Student: The target is uridine phosphorylase from the Terrabacteria group: MAILEDLIAFGMKKLVLFGTCGVLDEDIKETSIIVPHTAIRDEGTSYHYLPASDEIEVNVGLRDFLLSFLTKNKISHSTGKVWTTDGIYRETAAKLRTRKDAGAICVDMECAAVAALAAFREISVCHFFYAADHLSEEAWDMRNLANHADLDEKDKVANLAIQLALAL

The starting minibinder is: MSSFERFALATLDVLKERYPDSDEATVDVRRDGDGEVEITITVGDVVVVIRKMSESEDDDIEYLVAIFPDKDGDKVAVIQVLPRR

Predicted complex (target, then binder):
């Protein structure tokens, strides 16, 4: 969070953020990219930026753009709710069940906080997750990645993220 | 060639495809005393700065990328969060 505040102070208006998540829904294990539309606020940071609520909208204003970008490049993707938690030691079976019953398809540690910061500071954020194991098995229809097949999986996702950022 | 350098070359190719009319392309590599590596790629008016973050400064971020596109004038950042356990 501190690095994002510094970047905003230096004039950043748009952010592409990506990383891995823990998959909770078996139906999405076959997709490369997960695009959140809402986040469950199971962390403290988002409450410093926005009033209390159980959930926050994610990818506001950019969700359709991101989904179109992924479709055009023939990258498999799913959309859904993410459970954002800062309490990794307290991810109990009861909490997991409750969050899955609330519709969460994956879990991360940043999404709700970043969405709250973006709303508070009025920046545009495009946030997605990747499943590293599935990436190694899937071919993407992107010319640049074909020319750089020796990139590791995280760097292929980073290349995708840069292409996305240039298109914003 | 390191994985970071391969990533930087892939980024250069993205910029060349995106801005094919530009004849100007430079790559500058800077290393500081802490071992941090920063690569600056310029294609025409567009500047991309890629910094591989050290674990000693921020363990949650692997790459920080700043893009100064000529189209909208807005600064864009790309941040890769380190994989969870």
């Amino acid at each position: 969070m501190a690095i994002l505040e510094d970047l905003i102070a230096f004039g950043m208006k748009k952010l592409v953020l990506f990383g891995t998540c823990g998959v909770l829904d078996e139906d999405i294990k076959e997709t490369s990219i997960i695009v959140p539309h809402t986040a469950i606020r199971d962390e403290g940071t988002s409450y410093h930026y926005l009033p209390a609520s159980d959930e926050i909208e994610v990818n506001v204003g950019l969700r359709d753009f991101l989904l179109s970008f992924l479709t055009k490049n023939k990258i498999s993707h799913s959309t859904g709710k993410v459970w954002t938690t800062d309490g990794i030691y307290r991810e109990t079976a009861a909490k997991l069940r409750t969050r899955k019953d609330a519709g969460a398809i994956c879990v991360d540690m940043e999404c709700a906080a970043v969405a709250a910061l973006a709303a508070f500071r009025e920046i545009s954020v495009c946030h997605f997750f990747y499943a590293a194991d599935h990436l190694s098995e899937e071919a993407w229809d992107m010319r640049n990645l074909a020319n750089h097949a020796d990139l590791d999986e995280k760097d292929k996702v980073a290349n995708l993220a840069i292409q996305l950022a240039l298109a914003l | 060639m390191s994985s970071f350098e391969r990533f930087a070359l892939a980024t250069l190719d993205v910029l060349k495809e995106r801005y094919p009319d530009s004849d100007e392309a430079t790559v500058d590599v800077r290393r500081d005393g802490d071992g941090e590596v920063e690569i600056t790629i310029t294609v025409g008016d567009v500047v991309v700065v890629i910094r591989k973050m050290s674990e000693s400064e921020d363990d949650d971020i692997e790459y920080l990328v700043a893009i100064f596109p000529d189209k909208d004038g807005d600064k864009v950042a790309v941040i890769q969060v380190l994989p969870r356990r």

Every structure and outcome here is a computed prediction, not a laboratory measurement.

Binder K75, on strand 5, hydrogen-bonds to the backbone of target F10, touches G11 and pairs backbones with K13 and K14. K to I at position 75: keep or toss?

Tutor: Keep; predicted binding improves, and this becomes the reference. The binder shifts, and I75 lies against target G11 and M12, still pairing with K13. A branched hydrophobic side chain probably suits both the strand and the neighboring methionine.

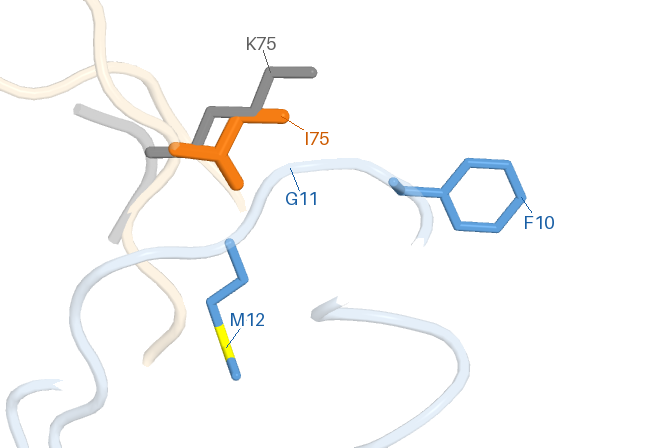
K to I at position 75 near target F10, G11 and M12, with the old side chain gray, the new one orange and target residues blue. These views use one predicted model apiece and draw its polar contacts as dashes; some don't hold up in repeat predictions, and the text doesn't count them.

Student: Binder L82, on strand 5, grazes target Y130. Is L to I at position 82 likely to harm binding?

Tutor: No, likely neutral, so the reference stays. I82 has no lasting contact, but there was little to lose.

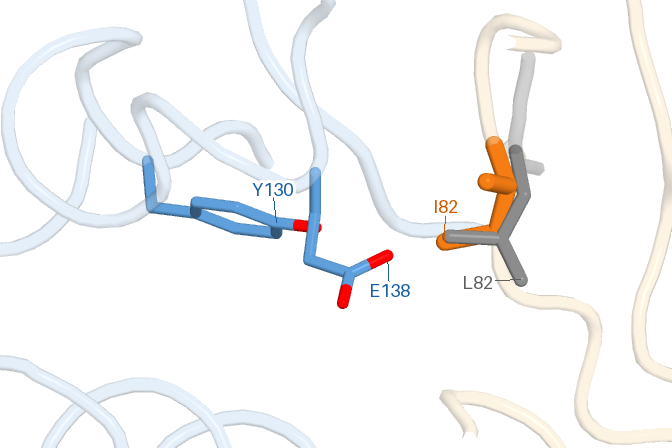
L to I at position 82, with target Y130 and E138.

Student: Binder loop residues S54 and D60 brush target I3 and Y89, respectively. How does S to T at position 54 with D to E at position 60 compare?

Tutor: It matches the reference closely in predicted affinity and is not adopted. Both contacts remain faint, as might be expected of conservative mutations at the periphery.

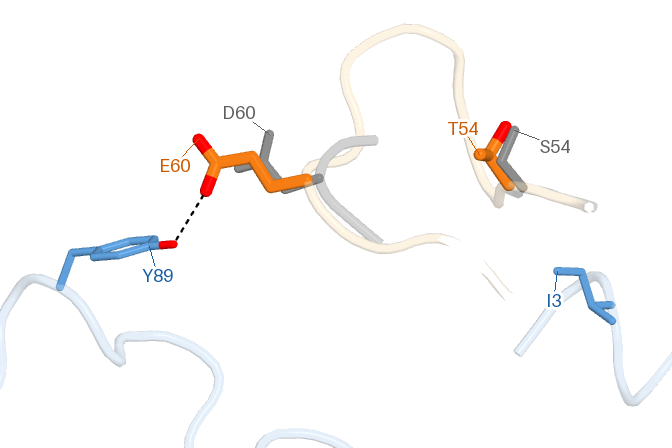
S to T at position 54 and D to E at position 60, with target I3 and Y89.

Student: Binder V14, on helix 1, meets target N159, I162 and Q163; V78, on strand 5, meets V16, F18, A161 and I162. V to N at position 14 with V to L at position 78: keep or toss?

Tutor: Toss; predicted binding worsens greatly. N14 hydrogen-bonds to target N159 but gives up the other contacts, while L78 keeps its neighbors and the binder shifts. Lost hydrophobic contact, crowding by leucine, or both could be responsible.

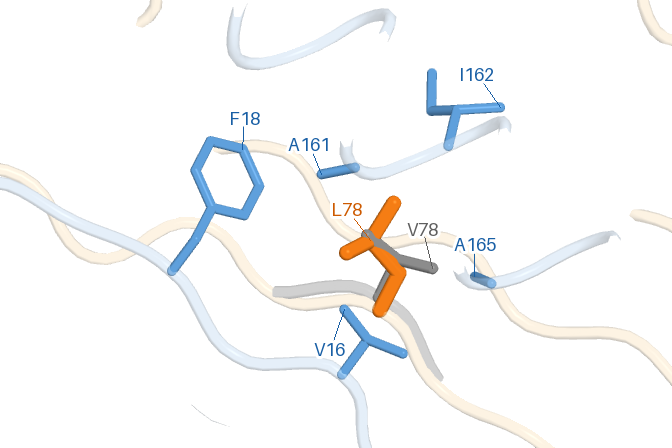
V to L at position 78, with target V16, F18, A161, I162 and A165.

Student: Binder loop residue D72 has no stable target contact, while V78 sits in that hydrophobic patch. Is D to W at position 72 with V to L at position 78 likely harmful?

Tutor: Yes, likely harmful. W72 finds no partner, and L78 trades target V16 for A165 as the binder moves. Leucine appears in both weakened variants, suggesting a tight space, though it is never tested alone.

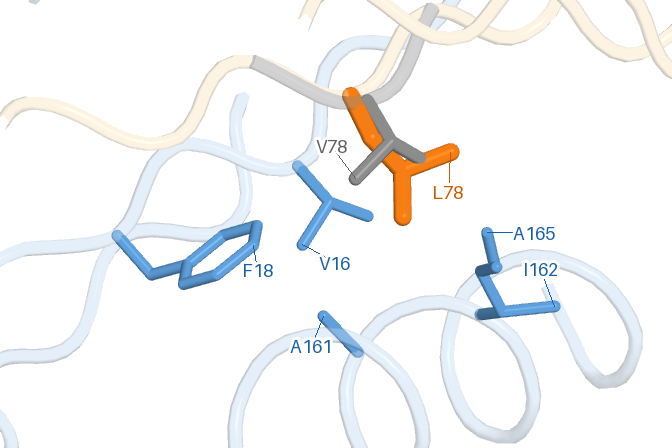
V to L at position 78, with target V16, F18, A161, I162 and A165.

Student: Binder F68, on strand 4, rests against target A165 and L166. How does F to M at position 68 compare?

Tutor: Predicted affinity is about level, so the reference stands. M68 retains target L166, suggesting that an aromatic ring is unnecessary.

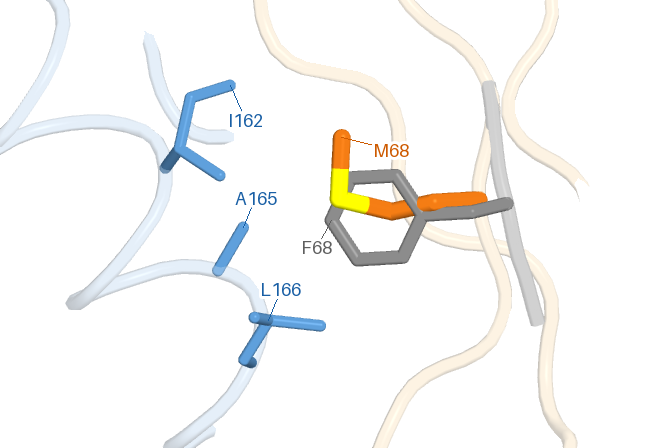
F to M at position 68, with target I162, A165 and L166.

Student: Binder S54 skims target I3; I79, on strand 5, touches L15 and L17 and pairs backbones with V16 and F18. S to R at position 54 with I to V at position 79: keep or toss?

Tutor: Either; predicted binding is unaffected, and neither is carried forward. R54 stays marginal, and V79 preserves the contacts, plausibly because valine is also branched and favors strands.

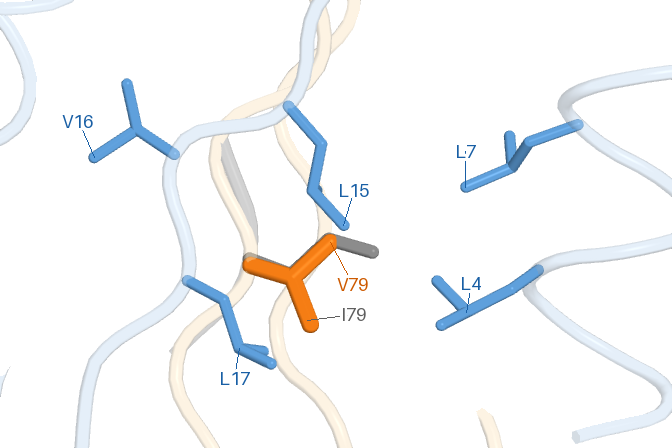
I to V at position 79, with target L4, L7, L15, V16 and L17.

Student: On binder helix 1, R6 forms a salt bridge with target D155, and A10 touches A158 and N159. Is R to P at position 6 with A to P at position 10 likely harmful?

Tutor: Yes, it is predicted to weaken binding. P6 loses the salt bridge, though P10 keeps its neighbors and adds target D155. Prolines may also distort the helix; these effects cannot be separated.

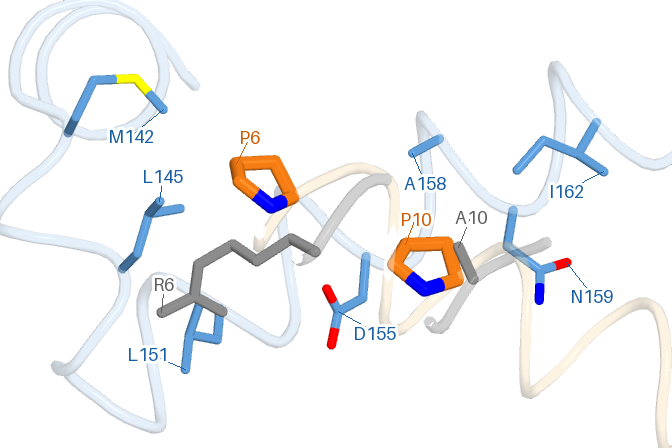
R to P at position 6 and A to P at position 10, with target residues including D155, A158 and N159.

Student: Binder I75 lies against target G11 and M12; A77, on the same strand, touches M12 and pairs backbones with K14 and V16. How does I to L at position 75 with A to P at position 77 compare?

Tutor: It falls far short of the reference in predicted affinity. The binder shifts, L75 makes only glancing contact, and pairing with target K13 and K14 disappears. Proline lacks a backbone amide hydrogen, a plausible cause, though leucine may contribute.

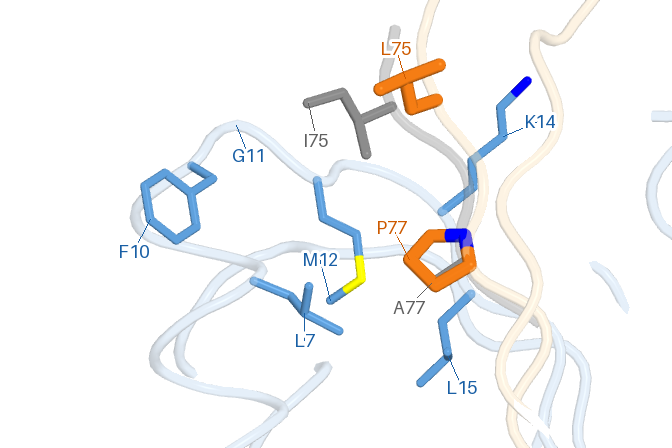
I to L at position 75 and A to P at position 77, with target residues including G11, M12 and K14.

Student: Binder D13, on helix 1, just reaches target N159. D to S at position 13: keep or toss?

Tutor: Either; modelled binding is much the same, and the reference stays. S13 is equally peripheral, so the charge seems dispensable.

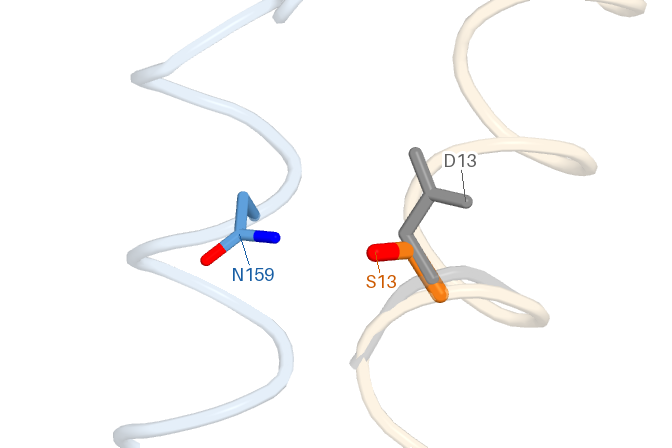
D to S at position 13, with target N159.

Student: Binder loop residue E55 hydrogen-bonds to the backbone of target M1, A2 and I3, and F68 touches A165 and L166. Is E to L at position 55 with F to S at position 68 likely harmful?

Tutor: Yes, likely harmful. Both positions lose steady contact, and the binder shifts. Leucine's side chain cannot hydrogen-bond and serine offers little hydrophobic surface, so either could be responsible.

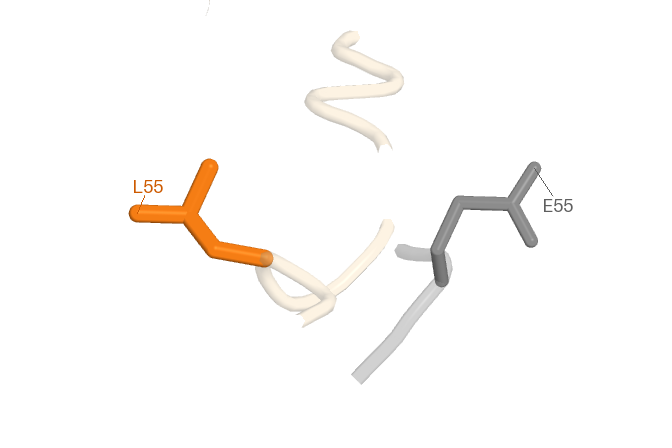
E to L at position 55, with the old binder laid onto the new pose and no target residue close enough to draw.

Student: Binder I67, on strand 4, touches target L7, and I79 sits against L15 and L17. How does I to R at position 67 with I to V at position 79 compare?

Tutor: It outperforms the reference in predicted affinity and replaces it, carrying both mutations forward. R67 reaches target F10, V79 keeps its contacts, and binder I75 regains pairing with target K14. Arginine's long side chain may suit the aromatic ring. Valine's earlier neutral showing points toward arginine, but neither mutation is isolated.

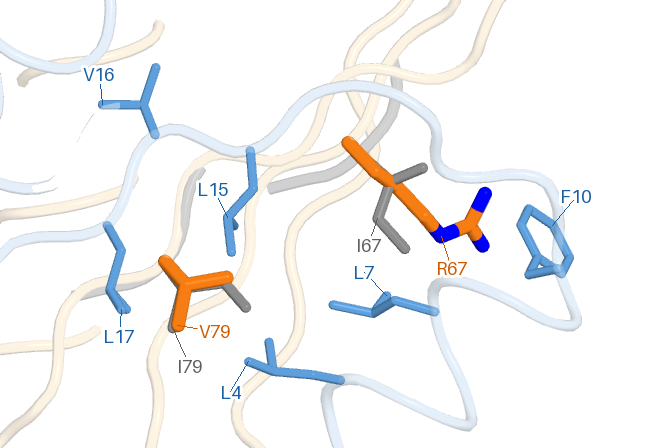
I to R at position 67 and I to V at position 79, with target residues including L7, F10, L15 and L17.

Student: Binder F68 still contacts target A165 and L166. F to I at position 68: keep or toss?

Tutor: Either; predicted binding holds steady, and the reference is unchanged. I68 touches target I162 instead. As with methionine, another sizable hydrophobic residue seems adequate.

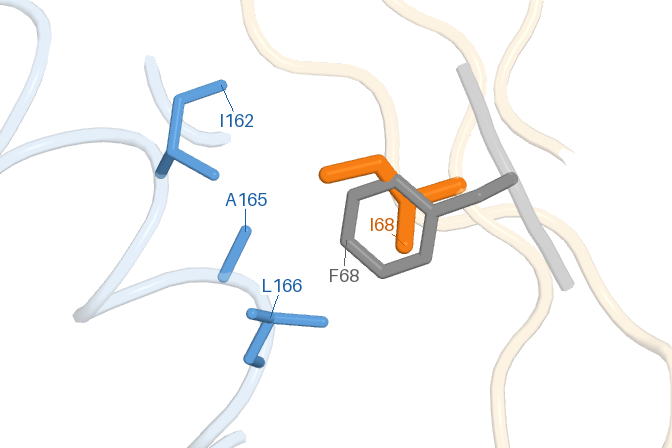
F to I at position 68, with target I162, A165 and L166.

Student: Binder A10 sits against target A158. Is A to S at position 10 likely harmful?

Tutor: Yes, the predicted loss is large. In a shifted pose, S10 meets target H148 and L151 and hydrogen-bonds to N159, while binder F7 loses target F18 and binder V14 loses target I162. The hydroxyl may suit this close nonpolar contact poorly.

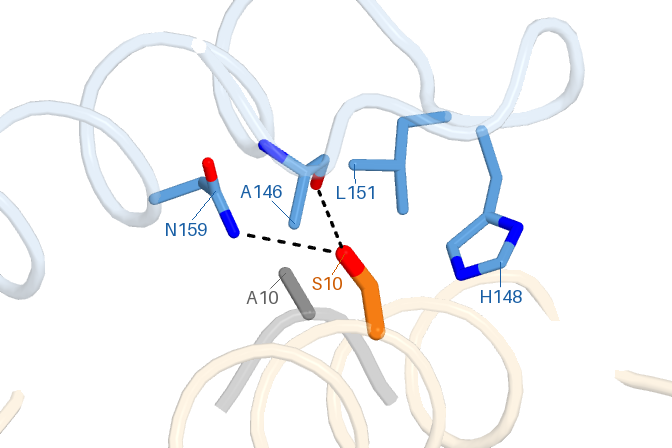
A to S at position 10, with the old binder laid onto the new pose and target A146, H148, L151 and N159.

Student: Binder F7, on helix 1, touches target F18. How does F to W at position 7 compare?

Tutor: It falls far below the reference in predicted affinity. W7 keeps target F18 and adds A158, so the contacts do not explain the drop. The larger ring may fit poorly.

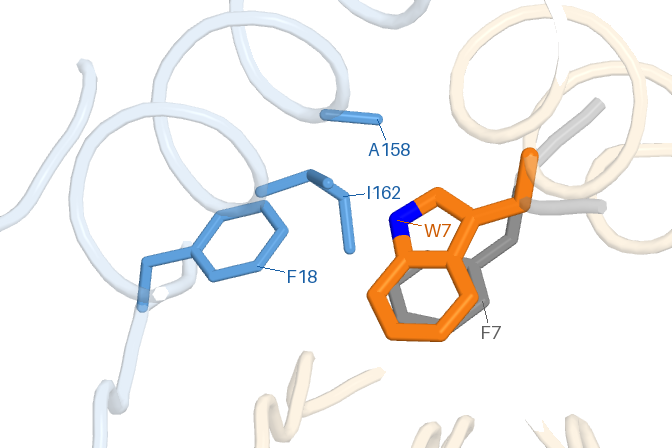
F to W at position 7, with target F18, A158 and I162.

Student: Binder D74, on strand 5, lies against target K13. D to M at position 74: keep or toss?

Tutor: Toss; predicted binding worsens. M74 still touches target K13, but binder R67 trades target F10 for L7. Removing a negative charge near the target's lysines may be the cost.

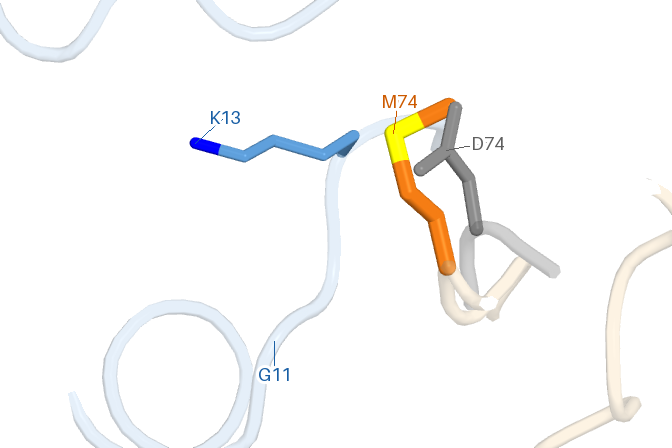
D to M at position 74, with target G11 and K13.

Student: Binder Q80, on strand 5, touches target F18 and hydrogen-bonds to Y130. Is Q to E at position 80 likely harmful?

Tutor: No, likely neutral, and Q80 stays. Glutamate preserves both interactions, presumably because it has a similar shape and also accepts hydrogen bonds.

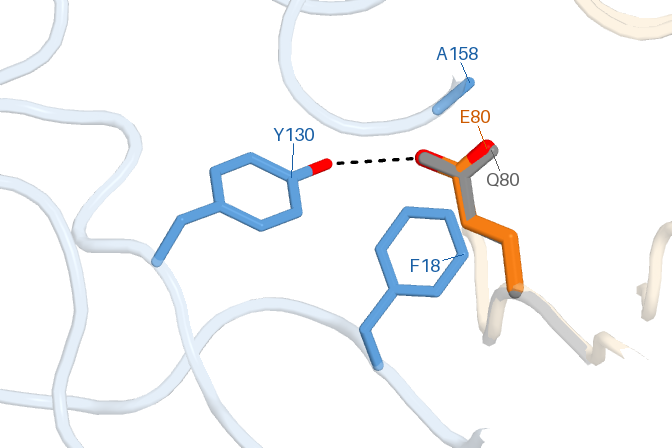
Q to E at position 80, with target F18, Y130 and A158.

Student: Beside Q80, binder V81 pairs backbones with target F18 and touches E110. How does Q to E at position 80 with V to P at position 81 compare?

Tutor: It falls short of the reference in predicted affinity. E80 keeps its contacts; P81 touches target L17 and E110 but loses the backbone bond, and the binder shifts. Glutamate alone is neutral, which implicates proline's missing amide hydrogen.

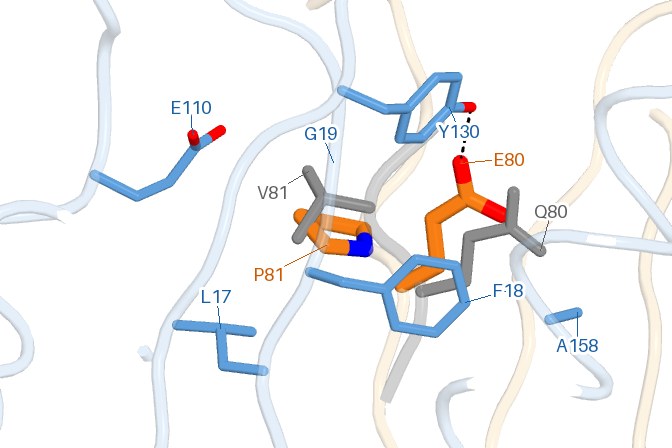
Q to E at position 80 and V to P at position 81, with target residues including L17, F18, E110 and Y130.

Student: Which design is best overall, and what does this target want?

Tutor: The best carries I75, R67 and V79, and is predicted to bind far better than the start: MSSFERFALATLDVLKERYPDSDEATVDVRRDGDGEVEITITVGDVVVVIRKMSESEDDDIEYLVARFPDKDGDIVAVVQVLPRR

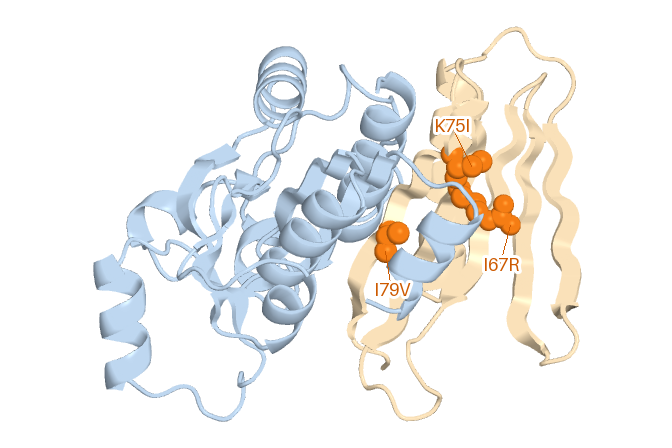
The final complex, with the target pale blue, the binder pale orange and side chains differing from the start as orange spheres.

The predictions favor a binder strand, positions 75 to 81, paired with target K13 through F18. It suits isoleucine at 75, alanine at 77, valine at 78 and 81, valine or isoleucine at 79, and glutamine or glutamate at 80 for target Y130, with aspartate just before it at 74.

On the binder's helix, they favor phenylalanine at 7 against target F18, alanine at 10 against A158 and, less certainly, valine at 14 against I162. The best design also has binder R67 against target F10, a sizable hydrophobic residue at 68, and E55 bonding to the start of the target chain. Binder positions 13, 54, 60 and 82 appear tolerant.

The predictions discourage prolines in the pairing strand or helix, extra bulk at 7 and probably 78, and giving up close hydrophobic contacts on the helix for a new hydrogen bond.